The target is a DUF3253 domain-containing protein from Alphaproteobacteria.

Target sequence: MRADAESTILSFVASRPDGTTCPSEVARSLANDHNAPLEWRDYMPAVHEAVDALTARREITLSWKSVVMGERAGPYRISARKQNL

Starting antibody Fv, with the heavy and light chains each numbered sequentially: VH: EVQLQESGPSLVKPSQTLSLTCSVTGDSVTNNEQSWIRKFPGNKLEYMGYISKSGRTIYHPSLKSRISITRDTSKNQHYLQLSSVTTEDTATYYCANGLFQYWGEGTLVTVSA VL: DIVLTQSPATLSVTPGDSVSLSCRASQSIDNYLHWYQQKSHESPRLLIKYASQSLSGIPSRFSGSGSGTDFTLSINSVETEDFGMYFCQQLHDKVLTFGGGTKLEIK

Backbone model:
Amino acid sequence: MRADAESTILSFVASRPDGTTCPSEVARSLANDHNAPLEWRDYMPAVHEAVDALTARREITLSWKSVVMGERAGPYRISARKQNL
Amino acid sequence: EVQLQESGPSLVKPSQTLSLTCSVTGDSVTNNEQSWIRKFPGNKLEYMGYISKSGRTIYHPSLKSRISITRDTSKNQHYLQLSSVTTEDTATYYCANGLFQYWGEGTLVTVSA
Amino acid sequence: DIVLTQSPATLSVTPGDSVSLSCRASQSIDNYLHWYQQKSHESPRLLIKYASQSLSGIPSRFSGSGSGTDFTLSINSVETEDFGMYFCQQLHDKVLTFGGGTKLEIK
């Protein structure tokens, strides 16, 4: 589950190099892949766990209202890791 | 090839319980969410509720006191029960998967004295 | 409950015309909206998922657009097999709802 969530997150951010993705969008994609689109909220814990793992490895950036955060705390959006900052 | 087929009585008297079966072939009922939808005369669709892969149920609030969705995994079927029916429950009843890509053929249920 | 208002209620067209069907939500549903076709004596058929995503086996003349509260199903060059009912459905809330439908009929 977490490995699927990590690859899904990375696919979303790769498709949106200048944009962001919300965690519910990832959860809904995972839920669709598991034939459970109506229960998509059950996938949120796996998404959060994958986000924490990817953030710890510096593979993604988290933000809220355009303010970058180092660790997930409260609501967030996901973007590609900024290179050449 | 997932296929769904509704079965049950076509005529139910007021105050009785409407009971329908959805038979699923081509996949297990535990691999998909299983939904019930009805279409009233006049082409109005109402989402009634579903049973999740784990067996948890969610119902439309207007039906919550009268509806039960259950399943039997050994028969690969899920069931709709709607109690205390009135003529306003006359509709075509469909079962569908949670992706809404596979629907049964629908079964008309008339509630009449 | 989220109310979906479809307009027009009936749309009379000649084969070959291009048409747009509207679905308006009572509150934002982001892109969590499906479009269905239902012909007489048939079950609903999913045409467009998540506002604009195409599906295998659905003719390319069907397309969807919009987000938030205003959504459109477009049919480019209507064919005779396209006549029937069209419904939108929101999947934003736990309580799923359908629009009232648009009937596409021959002029």

However plausible they seem, the structures and binding effects described here are computed predictions, not measurements.

The first variant pairs heavy F100V with light H92Q and is predicted to destabilize the complex greatly relative to the starting design, which remains the incumbent. Heavy F100 originally rests against target L38, while the backbone of light H92 hydrogen-bonds to target R28. A smaller valine may leave the leucine less well covered, but the variant has no reliable pose in which to check this.

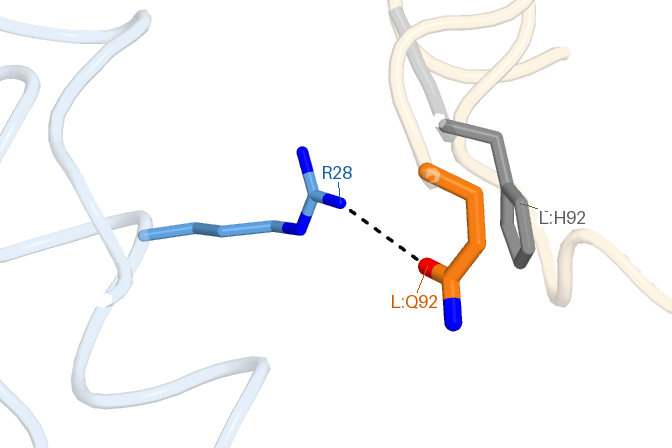
Light H92Q with target R28; in close-ups the old side chain is gray, the new one orange and target residues blue. Only one of the repeated predictions is pictured each time, with dashes for its possible hydrogen bonds; the text counts only contacts that most of the models share.

Heavy G98R with light Y50K is also predicted to be strongly destabilizing. In the incumbent, heavy G98 grazes target P37 and L38, and light Y50 both touches and hydrogen-bonds to target N32. Arginine may be too bulky for the glycine's place, and lysine lacks the tyrosine's flat ring, though the new binding geometry is too uncertain to confirm either idea.

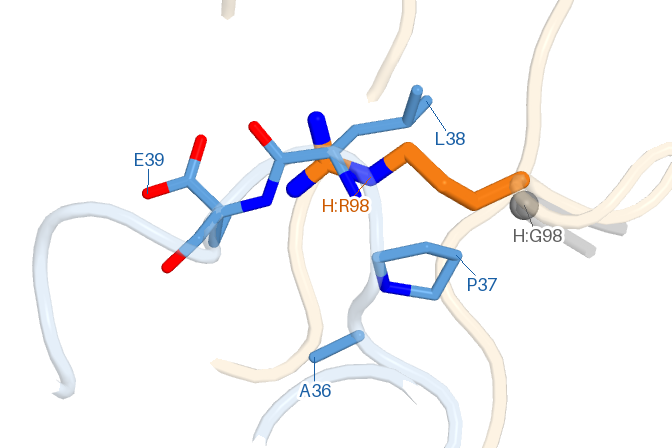
Heavy G98R, overlaid on the earlier design's pose, with target A36, P37, L38 and E39.

Combining heavy N32R and heavy K53P is predicted to destabilize the complex. Heavy N32 only brushes target N35, whereas heavy K53 donates a hydrogen bond to the backbone of target H34. Proline has no donor to offer, a plausible cost, although no dependable pose emerges and the two effects cannot be separated.

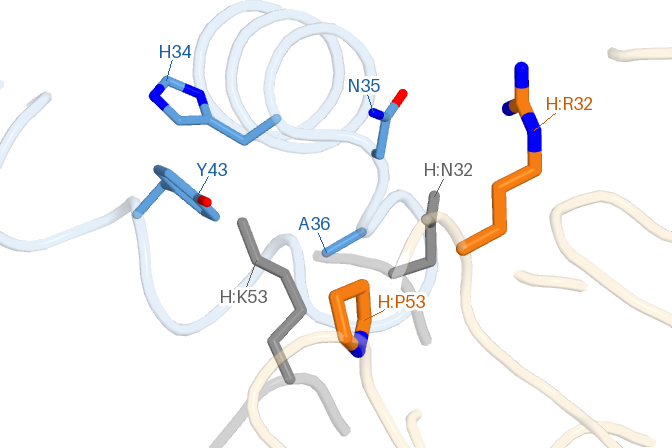
Heavy K53P and N32R with target H34, N35, A36 and Y43.

Heavy L99Q with light N31Y is predicted to stabilize the complex greatly, and this variant becomes the incumbent. Heavy L99 simply lay against target P37. Glutamine keeps that contact and adds hydrogen bonds to target N35 and the backbone of target N32. Light N31 had no steady partner, but tyrosine reaches target E25, leaning on it and forming a hydrogen bond. Both swaps appear to satisfy polar groups within reach, outweighing the loss of packing between light Y50 and target N32.

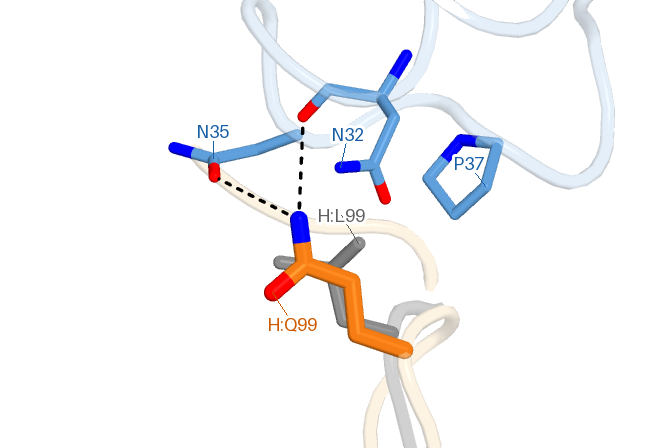
Heavy L99Q with target N32, N35 and P37.

A variant carrying heavy Q99N, light Y31H and light K94L is predicted to destabilize the complex. Asparagine keeps the amide at heavy 99 but is a methylene shorter, apparently too short for the hydrogen bonds to target N32 and N35. Light H31 loses hold of target E25, and light L94 scarcely meets target R41, against which the lysine lay. Heavy Y50 also loses a hydrogen bond to the backbone of target L38.

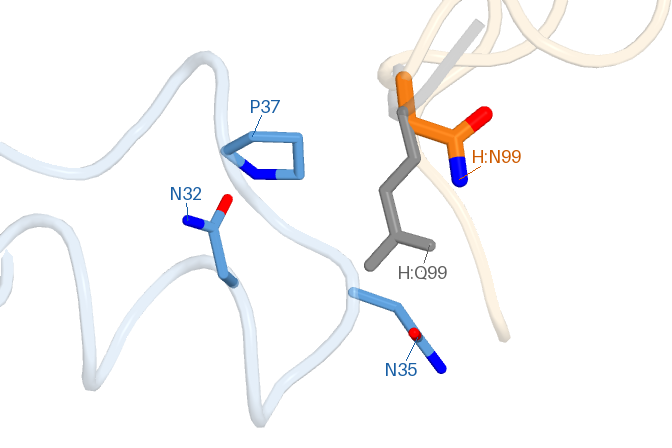
Heavy Q99N with target N32, N35 and P37.

Together, heavy S54K, heavy Q101N and light L91I are predicted to stabilize the complex, and all three pass into the incumbent. Unlike the serine, heavy K54 just reaches target D42, perhaps adding some electrostatic attraction. Heavy 101 has no steady target contact before or after, and light I91 preserves the backbone hydrogen bond to target R28. Light Y50 settles back against target N32. These modest changes do not single out a cause.

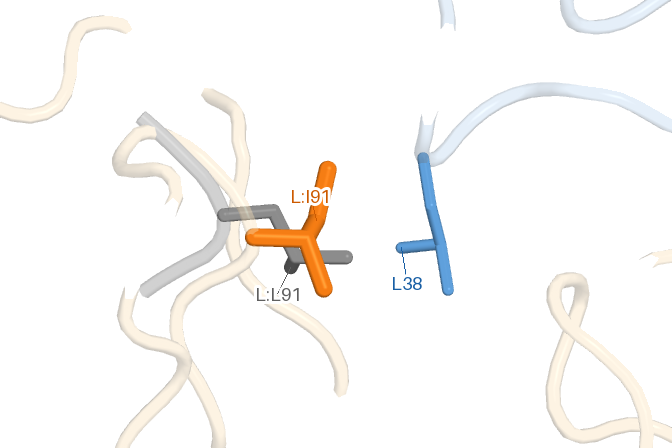
Light L91I with target L38.

With heavy Q99R and heavy N101D, the prediction is a less stable complex. Arginine reproduces the glutamine's hydrogen bonds to target N32 and N35 and its contact with target P37, while heavy 101 still has no steady partner on the target. Both swaps introduce charge, but the contacts do not explain the loss.

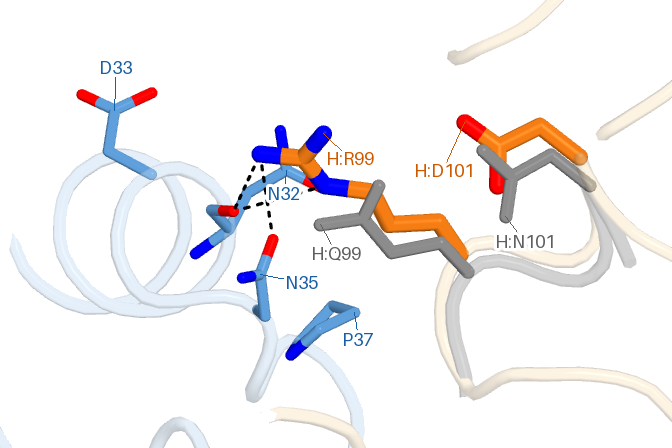
Heavy Q99R and N101D with target N32, D33, N35 and P37.

The aromatic swaps light Y32F and light Y50W are predicted to destabilize the complex. Phenylalanine lies against target R28 as the tyrosine did. Tryptophan spreads across target R28, S29 and N32 but gives up the hydrogen bond to the last of these. Broader contact may be poor compensation for that bond, although either missing hydroxyl could matter.

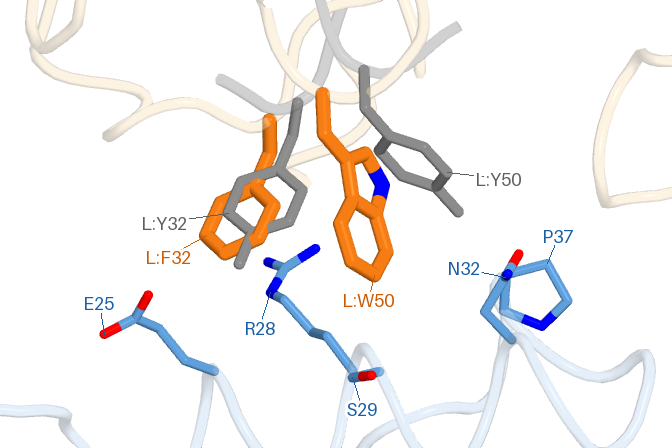
Light Y50W and Y32F with target E25, R28, S29, N32 and P37.

Pairing light Y32F instead with heavy N31D gives a large predicted destabilization. The light-chain ring still meets target R28, heavy 31 still skims target N35, and heavy N32 even gains contact with that residue. Nothing in these contacts accounts for so large an effect, though the recurrence of light Y32F casts some suspicion on removing its hydroxyl.

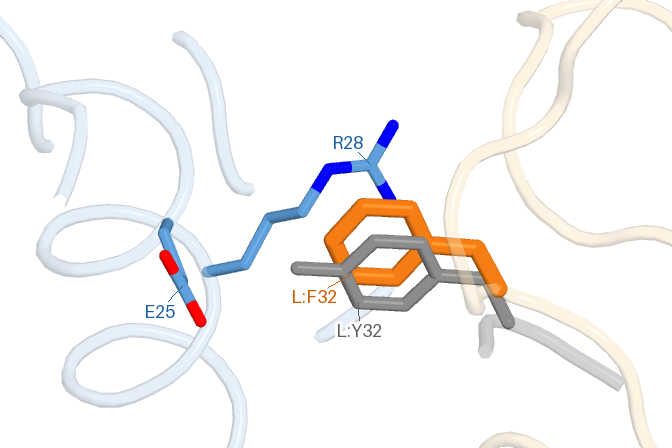
Light Y32F with target E25 and R28.

Heavy Y50E and heavy I58T are predicted to destabilize the complex severely. Heavy Y50 covers target L38 and E39, hydrogen-bonding to the backbone of the former and also to the latter. Glutamate retains the leucine contact, loses the bonds and brings negative charge close to target E39, as heavy E33 now does too. Repulsion probably compounds the lost bonding. Heavy 58 stays marginal to target E39, while light K94 no longer rests on target R41.

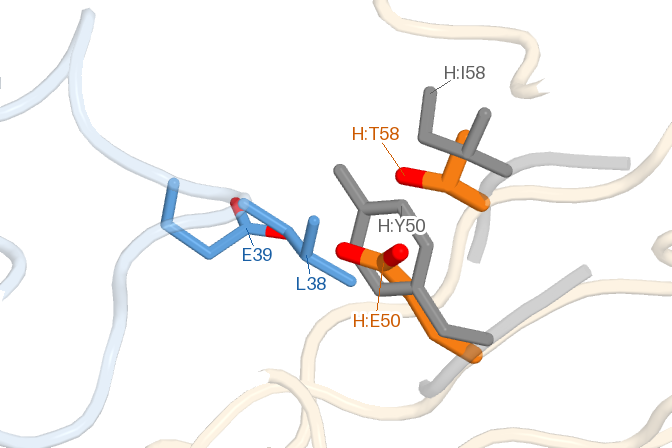
Heavy Y50E and I58T with target L38 and E39.

When heavy Y50N accompanies heavy R56K, the complex is predicted to lose stability. Neutral asparagine also keeps only the contact with target L38, which suggests that the tyrosine's reach matters apart from any repulsion. Heavy R56 forms salt bridges with target E39 and D42, but lysine holds neither, perhaps because it lacks the broad, forked guanidinium group. The bond from heavy Q99 to target N35 disappears as well.

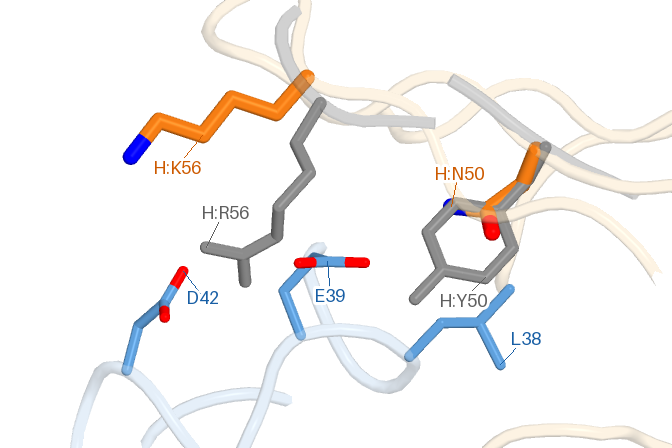
Heavy Y50N and R56K with target L38, E39 and D42.

The combination of heavy G98Y, light Y31N and light K94D is predicted to destabilize the complex greatly. No trustworthy pose results, so only the old contacts offer clues. Tyrosine, like arginine earlier, may crowd heavy 98 against target P37 and L38, and light 31 reverts to a residue that did not engage target E25. Aspartate at light 94 would remove a like-charge pairing with target R41, but any benefit is hidden.

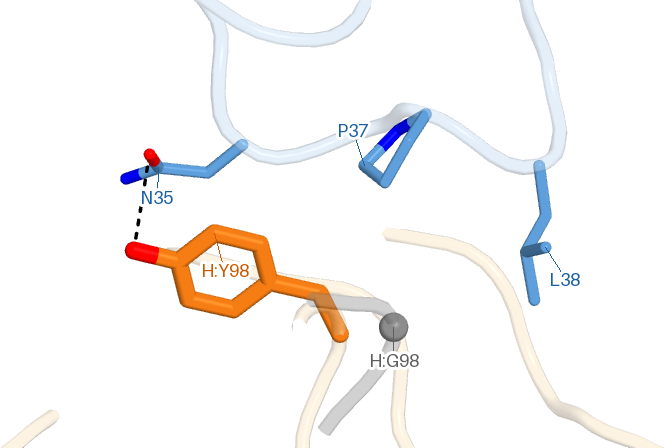
Heavy G98Y with target N35, P37 and L38.

Heavy Q99L with light Y31H yields a predicted destabilization. Leucine keeps the contact with target P37 but cannot make the glutamine's hydrogen bonds to target N32 and N35. Histidine only grazes target E25, where tyrosine bonded to it. The result supports the value of these polar contacts without showing which site matters more.

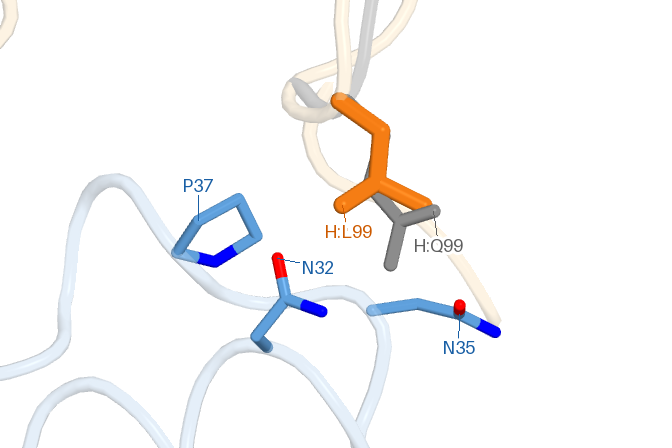
Heavy Q99L with target N32, N35 and P37.

Introducing heavy K54Y, heavy R56N and light Y32P is predicted to destabilize the complex sharply. The heavy swaps remove positive charge near target D42, including the arginine that bridges it and target E39. Proline removes the ring beside target R28 and may distort the light-chain loop. These remain inferences, since the variant cannot be placed reliably on the target.

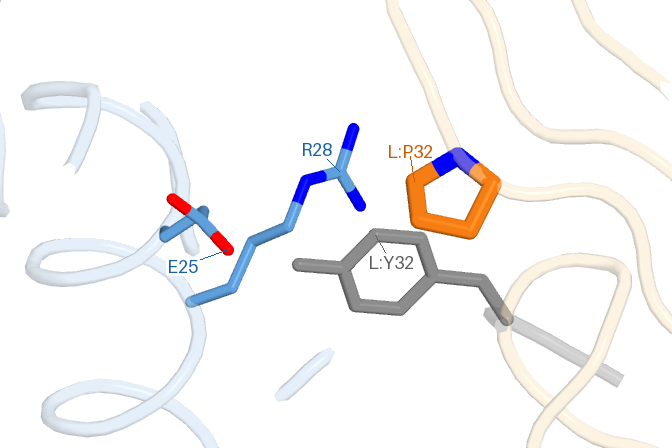
Light Y32P with target E25 and R28.

For heavy K53R with light Y31K, the prediction is again destabilization. Arginine preserves the hydrogen bond to the backbone of target H34. Light K31 trades the tyrosine's packing and hydrogen bond for a salt bridge with target E25, but also approaches the positive target R16, and heavy Q99 loses its bond to target N35. A new salt bridge may bring little when a like charge sits nearby.

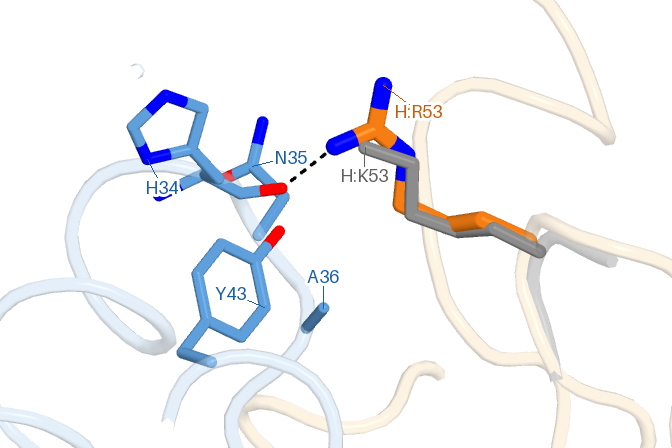
Heavy K53R with target H34, N35, A36 and Y43.

Heavy N32R with light V95P is predicted to stabilize the complex, and both swaps join the incumbent. Where asparagine merely brushed target N35, arginine lies against it and forms a hydrogen bond, and heavy E33 gains a backbone-to-backbone bond with the same residue. Light 95 makes no steady target contact in either form, but proline may shape its loop, since neighbouring light K94 exchanges packing against target R41 for a bond to the backbone of target L38. The earlier setback with heavy N32R may therefore have come from its companion, heavy K53P.

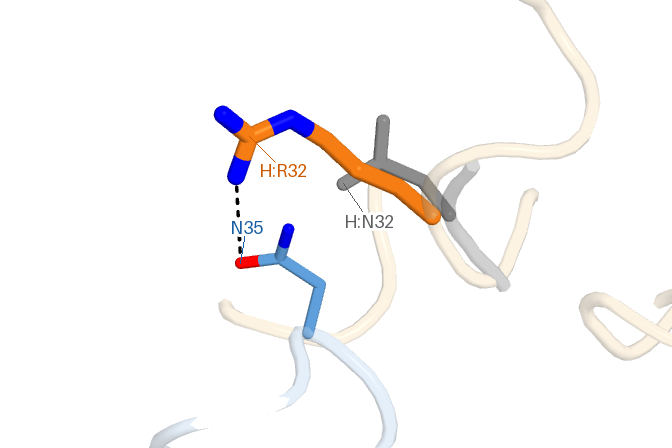
Heavy N32R with target N35.

A variant with heavy R32S and heavy F100L is predicted to destabilize the complex. Serine still touches target N35 but loses the arginine's hydrogen bond, and leucine gives up the phenylalanine's now faint contact with target L38. Light I91 gains contact with target L38, while heavy Y50 loses its bond to that residue's backbone. Reduced reach at either swapped position could be responsible.

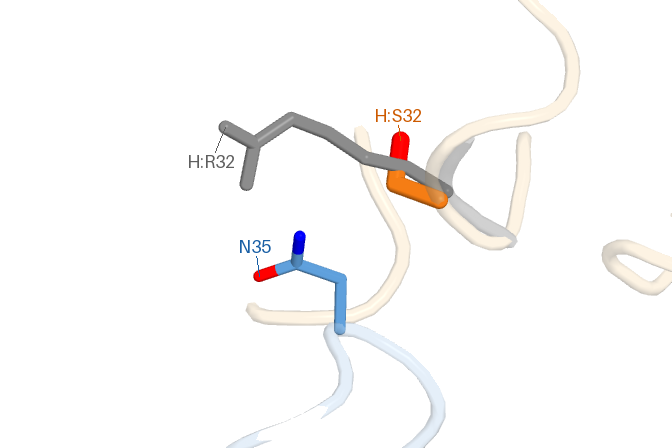
Heavy R32S with target N35.

Heavy K53R combined with light Y32H is predicted to be strongly destabilizing. Arginine keeps the bond to the backbone of target H34, and histidine still lies against target R28, so the contacts leave the result unexplained. Every variant that replaces light Y32 fares worse, although none changes it alone.

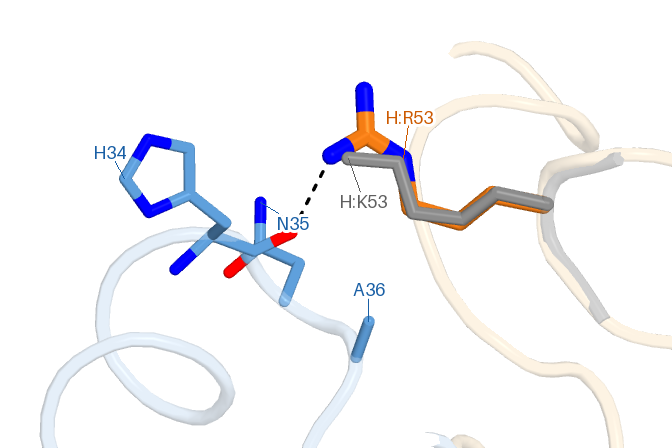
Heavy K53R with target H34, N35 and A36.

The best design overall carries heavy N32R, S54K, L99Q and Q101N with light N31Y, L91I and V95P. Its interface is modelled with confidence, and its complex is predicted to be far more stable than the starting one.

Final sequence: VH: EVQLQESGPSLVKPSQTLSLTCSVTGDSVTNREQSWIRKFPGNKLEYMGYISKKGRTIYHPSLKSRISITRDTSKNQHYLQLSSVTTEDTATYYCANGQFNYWGEGTLVTVSA VL: DIVLTQSPATLSVTPGDSVSLSCRASQSIDYYLHWYQQKSHESPRLLIKYASQSLSGIPSRFSGSGSGTDFTLSINSVETEDFGMYFCQQIHDKPLTFGGGTKLEIK

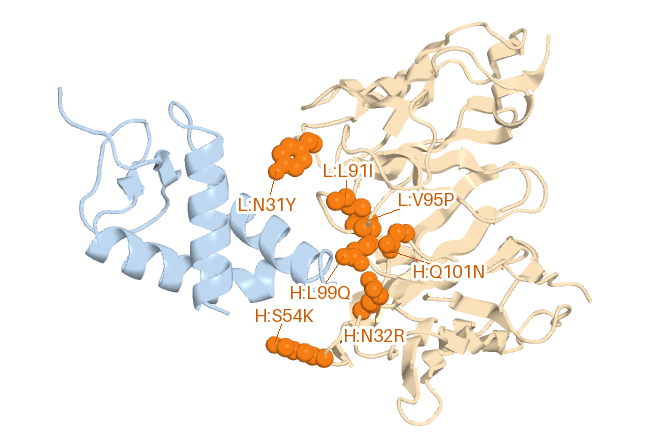
The whole final complex, with the target pale blue, the binder pale orange and side chains that differ from the start as orange spheres.

The predictions favor a binder that lines the target loop from N35 to E39 with side chains able both to pack and to hydrogen-bond. On the heavy chain, that means arginine at 32 and glutamine at 99 for target N35, tyrosine at 50 for target L38 and E39, and arginine at 56 for the charge of target E39. Heavy E33 and K53 engage the target's backbone. On the light chain, tyrosines at 31, 32 and 50 meet the helical target residues E25, R28 and N32, respectively, while the backbone at light 91 and 92 also holds target R28.

The predictions disfavor bulk at heavy 98, smaller replacements for heavy F100, added negative charge beside target E39, and shortened polar side chains that no longer reach their partners. Even conservative swaps, such as lysine for heavy R56 or other aromatics for the three light-chain tyrosines, accompany losses in predicted stability. Because every variant changes several residues, these preferences are best supported where outcomes recur and the contacts agree.